# Fitting a minibinder to a DUF2147 domain

This site on a DUF2147 domain-containing protein from Betaproteobacteria poses a mixed chemical problem. A greasy loop lies beside strands bearing charged side chains and exposed backbone, so a binder has to cover nonpolar surface without leaving buried polar groups unpaired. All structures and binding effects described here are computed, and none comes from an experiment.

Target sequence: MLCWAALLGPGAACLAADVAAEAAAAAKPAPAEVGLWQTISDKTGKPEGYIRITLVGDELRGVIERGMPGDDPNELCTKCPGERKNQRKIGMTIITGLHRQDDRWGGGEILDPDNGTLYRCRIRAVDSGRKLEVRGYVGISLLGRTQTWRRAE

Starting binder, with 73 residues and three helices: MFHLSDPEIAEQFEGMSREQLIKTYNDAKKDYKRMIKMYKEDGGSEEYSSASDELYKLIFKYLRKFIKKKKKQ

The two are predicted to dock like this:
Amino acid sequence: MLCWAALLGPGAACLAADVAAEAAAAAKPAPAEVGLWQTISDKTGKPEGYIRITLVGDELRGVIERGMPGDDPNELCTKCPGERKNQRKIGMTIITGLHRQDDRWGGGEILDPDNGTLYRCRIRAVDSGRKLEVRGYVGISLLGRTQTWRRAE
Amino acid sequence: MFHLSDPEIAEQFEGMSREQLIKTYNDAKKDYKRMIKMYKEDGGSEEYSSASDELYKLIFKYLRKFIKKKKKQ
Repeated sequence: MLCWAALLGPGAACLAADVAAEAAAAAKPAPAEVGLWQTISDKTGKPEGYIRITLVGDELRGVIERGMPGDDPNELCTKCPGERKNQRKIGMTIITGLHRQDDRWGGGEILDPDNGTLYRCRIRAVDSGRKLEVRGYVGISLLGRTQTWRRAE
Repeated sequence: MFHLSDPEIAEQFEGMSREQLIKTYNDAKKDYKRMIKMYKEDGGSEEYSSASDELYKLIFKYLRKFIKKKKKQ
């Protein structure tokens, strides 16, 4: 059984370290902004759909994952600009370009699929990650609106 | 999602100082020029939208109105 002892020597510690390093990397928490979010209208207080936010490299992106029960899953964005025009709203990437800025993610854009307007965007997880403040604005000033979305997953 | 109606725009500008309004005007001009330049150079890039163009024009209308209003106050 000398082969077992040799395998458990420095080489075995190296293999164990590799597994532990991968486990630690896999266990490293994603930003709190990552996940599935139920969008809530700030005008009505009612849920309108679900956006999945993911980390791709150092950028957060948001995709419309589904609507509310009873919504048409094949609804098209007829007013969207460019390549998104007349594409299904479900599956569409509407949040792009968000990068870490201190306590939030900013410098991004969000497309309103109802009217085709593109806004500047910043987001921040709040309430221990249970809520997401999403601000759509024009320019780099204070002109905009903030919605607060709720975590769905 | 983030549509601002005429009353909502007016409400936000009413709450701003003249200095804030002038800064907002200058920042919006830079962003509008960037959008237009990208549209012309890229043959109507994805970032350009006629809805966004209309929004900027409306915002400029109100900004000019409130900057003038706050000068008299």

Each trial mutates the parent, meaning the best design so far, and is compared with it. Mutations are always in the binder, and residues numbered above 73 always belong to the target.

## The hydrophobic loop and nearby strands

Trial 1 is Phe13Tyr + Leu55Ala. Phe13, in helix 1, rests on target Leu143, and Leu55, in helix 3, on target Tyr119. Computed binding goes down, and the parent stays. The variant has no reliable pose. Either the added hydroxyl or the shortened side chain could disturb nonpolar packing.

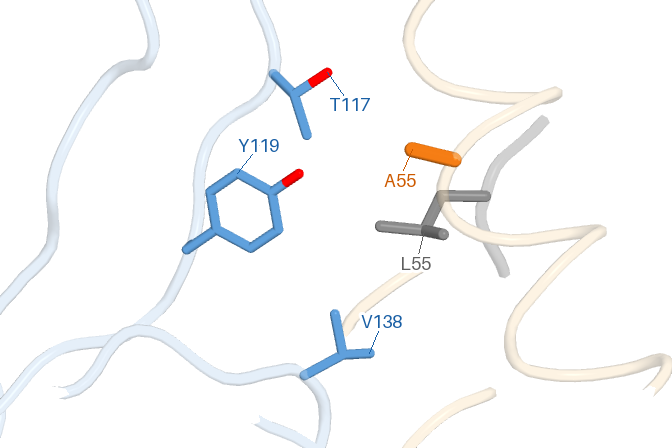
Leu55Ala near target Thr117, Tyr119 and Val138, with the old side chain gray, the new one orange and target residues blue. Dashes in these pictures mark polar contacts in a single prediction; only those that persist from model to model count as bonds in the text.

Trial 2 makes Met38Leu in helix 2, where methionine has no steady target contact. Computed binding is essentially unchanged, so Met38 remains. Leucine touches target Glu109, and other contacts appear along the helix, but they bring no net gain.

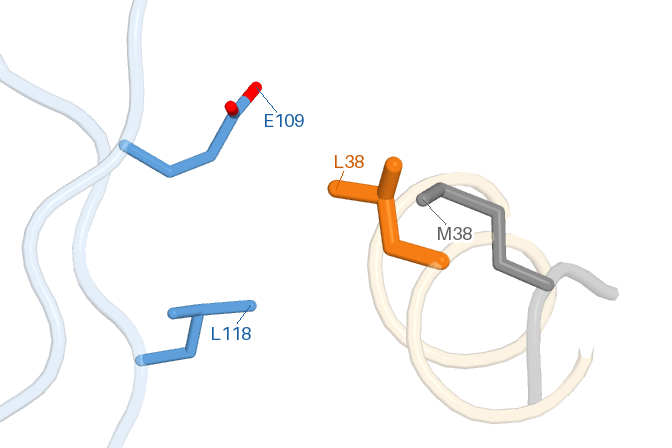
Met38Leu near target Glu109 and Leu118, with the old binder laid onto the new pose.

Trial 3, Met16Phe, changes a loop residue lying against target Leu142. Computed binding goes up, and this becomes the parent. Phenylalanine reaches both Leu142 and Leu143, although binder Asp27 loses touch with Ile140. A broad, rigid ring probably covers these leucines better than flexible methionine does.

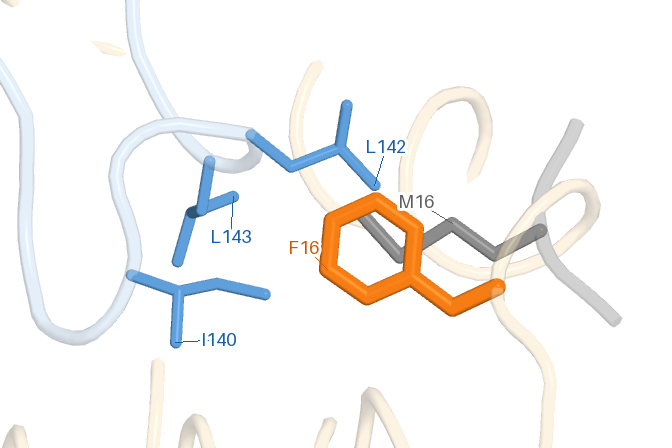
Met16Phe beside target Ile140, Leu142 and Leu143.

Trial 4 combines Ser52Arg + Leu55Ile in helix 3. Ser52 hydrogen-bonds to the backbone of target Leu118, while Leu55 meets Tyr119. Computed binding falls sharply, and both mutations are dropped. The binder cannot be placed with confidence. Arginine's bulk or isoleucine's branching near the backbone may spoil the fit.

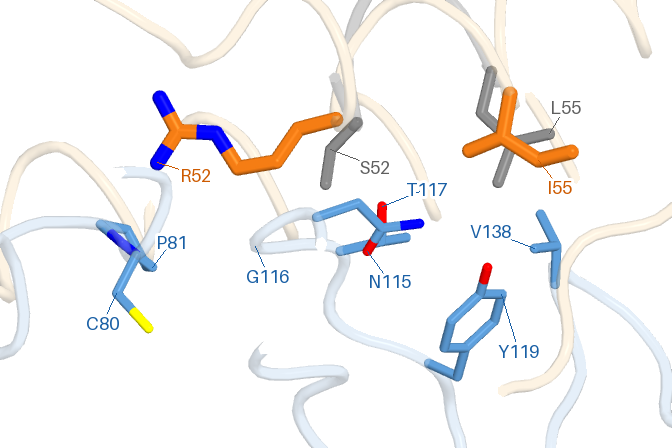
Ser52Arg + Leu55Ile near target Asn115, Gly116, Thr117, Tyr119 and Val138.

Trial 5 is Phe2Tyr + Phe16Ile. Phe2, in the amino-terminal loop, nestles among target Ile110, Tyr119, Val134, Gly136, Arg145 and Gln147, and Phe16 covers Leu142 and Leu143. Computed binding goes far down, leaving the parent in place. No dependable pose emerges. Burying a hydroxyl at position 2 could be costly, as could losing the ring at 16.

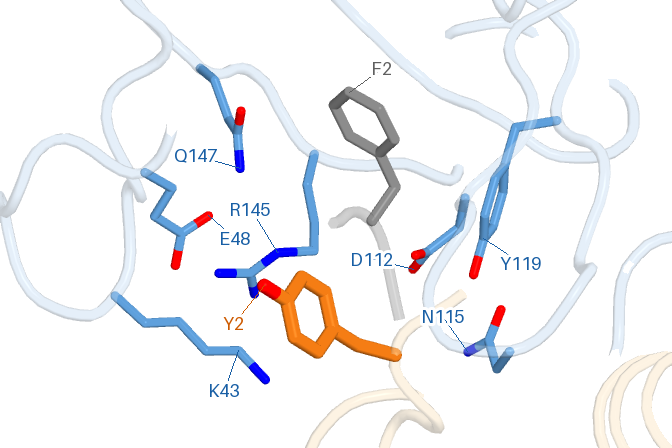
Phe2Tyr laid onto the earlier pose, near target Asp112, Tyr119, Arg145 and Gln147.

## Helix 2 and the turn into helix 3

Trial 6 pairs Met35Asn + Tyr48Phe. Met35, in helix 2, has no steady partner, and the loop residue Tyr48 leans on target Lys85. Computed binding rises, and both are carried forward. Asn35 contacts Leu118, Phe48 has no lasting target contact, and binder Asp31 gains a hydrogen bond to the Gly139 backbone. Helix 2 may sit better, though neither mutation can be credited alone.

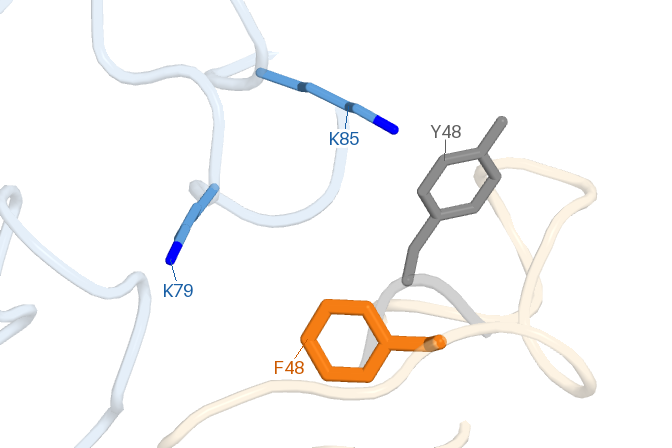
Tyr48Phe near target Lys79 and Lys85.

Trial 7 makes Tyr39His in helix 2. Tyrosine touches target Pro81 and hydrogen-bonds to the Gly116 backbone. Computed binding goes up, giving a new parent. Histidine keeps these interactions and also packs against Gly116. Binder Asn35 gains a hydrogen bond to the Leu118 backbone and Ser52 gains one to Thr117, while Ala51 loses contact with Asn115. The smaller ring plausibly lets nearby polar groups settle closer.

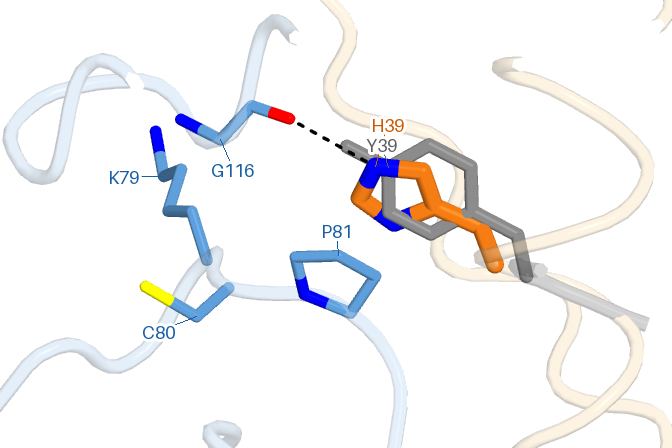
Tyr39His beside target Lys79, Cys80, Pro81 and Gly116.

Trial 8, Gly44Tyr, alters a loop residue with no steady target contact. The result is lower computed binding, so glycine stays. Tyrosine finds no partner either. Binder Asp42 gains a hydrogen bond to the Gly82 backbone, while Ser49 loses its bond to the Asn115 backbone. Glycine may permit a loop shape that tyrosine strains.

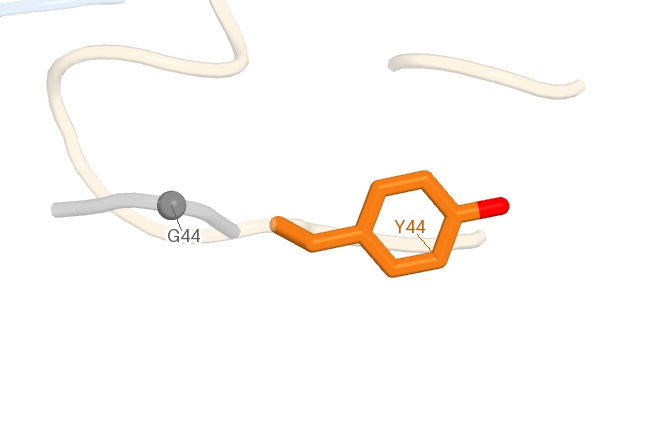
Gly44Tyr, with the old binder laid onto the new pose and no target residue close enough to draw.

Trial 9 is Arg34Lys + Ser52Pro. Arg34, in helix 2, forms a salt bridge with target Glu109 and lies against it and Leu118. Ser52 hydrogen-bonds to Thr117 and the Asn115 backbone. Computed binding increases, and the pair enters the parent. Lysine keeps the salt bridge and the Leu118 contact. Proline gives up the hydrogen bonds but rests on Thr117, and binder Ala51 regains Asn115. Proline might steady the start of helix 3, but its effect cannot be separated from lysine's.

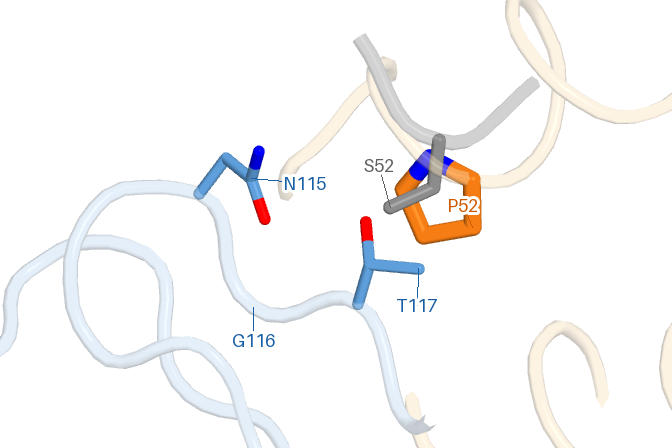
Ser52Pro beside target Asn115, Gly116 and Thr117.

## Around target Arg120

Trial 10 makes Asp31Leu in helix 2. Aspartate forms a salt bridge with target Arg120 and a hydrogen bond to the Gly139 backbone. Computed binding drops steeply, and Asp31 is retained. Leucine touches Leu118, Tyr119 and Arg120, but this packing apparently cannot repay the lost polar interactions.

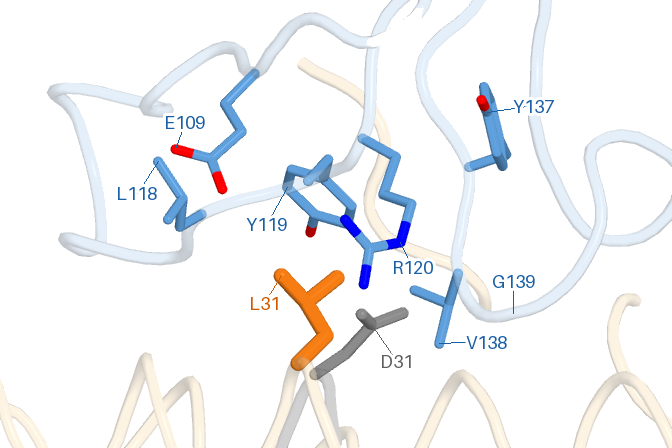
Asp31Leu among target Leu118, Tyr119, Arg120 and Gly139.

Trial 11 is Thr24Ser + Asp31Leu. Thr24, also in helix 2, only grazes target Val138, Gly139, Ile140 and Leu143, while Asp31 engages Arg120 and Gly139. Computed binding again goes far down, and the parent stands. Serine brushes Gly139 and Ile140, and leucine packs as before while also reaching Val138. The missing carboxylate is the likely cause, given trial 10.

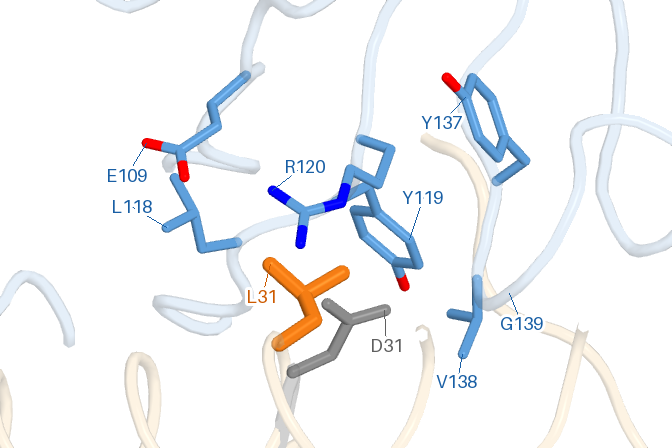
Asp31Leu near target Leu118, Tyr119, Arg120 and Val138.

## The binder's loops and the helices beside them

Trial 12, Leu4Ser + Glu47Arg, changes two loops. Leu4 lies across target Leu143, Gly144 and Arg145, and the backbone of Glu47 hydrogen-bonds to Lys85. A large fall in computed binding rules out the pair. The pose is uncertain. Serine removes nonpolar surface, and arginine could be repelled by Lys85.

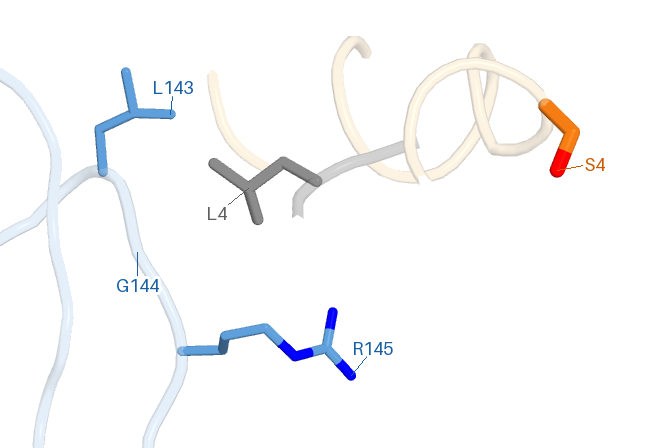
Leu4Ser laid onto the earlier pose, beside target Leu143, Gly144 and Arg145.

Trial 13 makes Tyr56Phe + Lys72Asn in helix 3. Tyr56 contacts target Val138, and Lys72 has no steady partner. Computed binding is much lower, and neither is kept. Phe56 still meets Val138, and Asn72 remains free. Binder Thr24 gains contact with Ile140, but His3 and Gln12 lose their hydrogen bonds to Tyr119 and Gly144, and Phe16 leaves Leu143. Contacts at the mutated positions do not explain the loss.

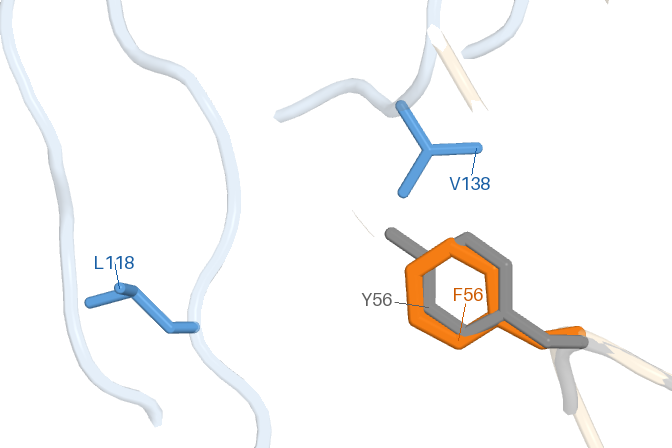
Tyr56Phe near target Leu118 and Val138.

Trial 14, Pro52Ile, replaces the proline resting on target Thr117. Computed binding holds about level, so proline stays. Isoleucine only skims Gly116 and Thr117, which suggests that neither the proline ring nor close packing here is essential.

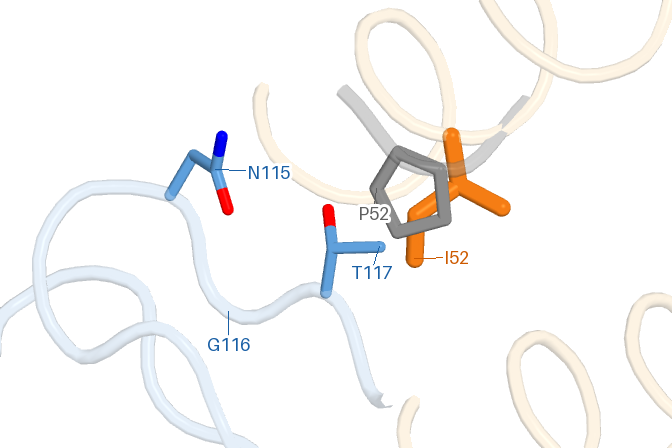
Pro52Ile beside target Asn115, Gly116 and Thr117.

Trial 15 is Asp31Gly + Glu47Met. Asp31 pairs with target Arg120 and Gly139, and the Glu47 backbone with Lys85. Computed binding goes down sharply, and the variant is discarded. No trustworthy pose results. Removing Asp31 may suffice to explain this, though glycine could also loosen helix 2 and methionine may contribute.

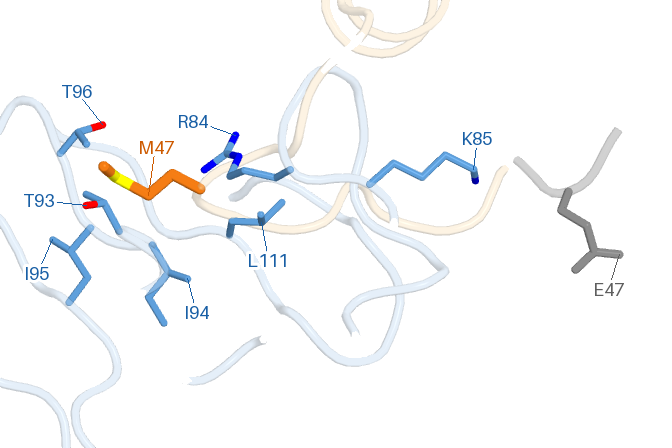
Glu47Met laid onto the earlier pose, near target Arg84 and Lys85.

Trial 16 combines Phe2Tyr + Lys34Glu. Phe2 occupies the pocket around target Ile110, Tyr119 and Val134, while Lys34 pairs with Glu109 and touches Leu118. Computed binding sinks far below that of the parent, which stays. The new contacts cannot be reliably assigned. Glutamate would face a like charge, and the tyrosine hydroxyl is again a suspect.

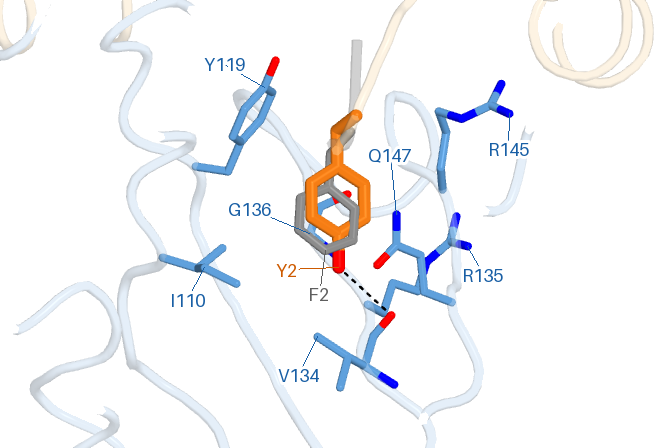
Phe2Tyr among target Ile110, Tyr119, Val134, Gly136, Arg145 and Gln147.

Trial 17 is Leu4Ile + Glu47Tyr. Leu4 spans target Leu143, Gly144 and Arg145, and the Glu47 backbone bonds to Lys85. The decrease in computed binding is large, and the parent is kept. Isoleucine reaches only Leu143, and tyrosine has no steady target contact. Altered branching at 4, a shifted loop at 47, or both may be responsible.

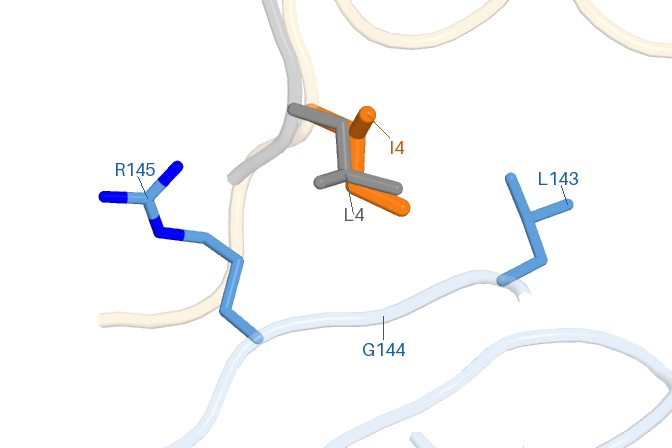
Leu4Ile beside target Leu143, Gly144 and Arg145.

## The whole interface

The best design comes from trial 9 and carries Met16Phe + Arg34Lys + Met35Asn + Tyr39His + Tyr48Phe + Ser52Pro. Its computed binding is far above that of the start, and its interface is predicted with confidence.

Final sequence: MFHLSDPEIAEQFEGFSREQLIKTYNDAKKDYKKNIKMHKEDGGSEEFSSAPDELYKLIFKYLRKFIKKKKKQ

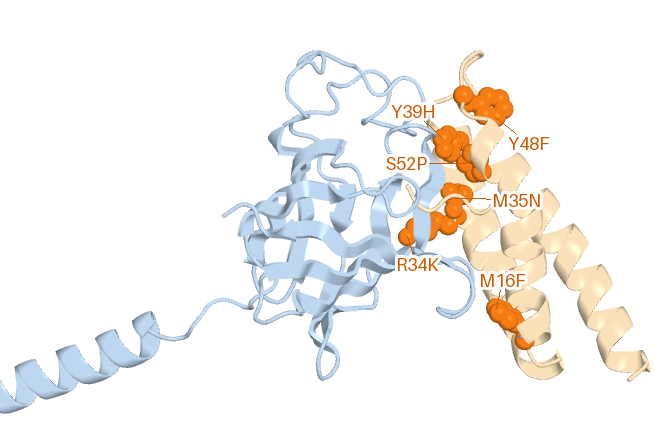
The final complex, with the target pale blue, the binder pale orange and side chains that differ from the start as orange spheres.

The predictions favor a binder with a nonpolar amino terminus: Met1 against target Ile110 and Trp149, Phe2 in its pocket, and Leu4 across Leu143 to Arg145. An aromatic ring at 16 suits the target's greasy loop, which binder Phe13, Tyr56 and Ile59 also cover, while Leu55 meets Tyr119.

Along helix 2, they favor matched polar groups. The clearest is aspartate at 31, facing target Arg120 and the Gly139 backbone. It is joined by a positive side chain at 34 for Glu109, and by Asn35 and His39 for the backbone of Leu118 and Gly116. Position 38 accepts methionine or leucine, and 52 proline or isoleucine.

The predictions argue against trading the Asp31 carboxylate for nonpolar bulk or putting tyrosine in place of Gly44. They also caution against tyrosine at 2, an acid at 34, arginine at 52, and replacing Leu4, Glu47, Leu55 or Tyr56, although these warnings rest only on paired mutations.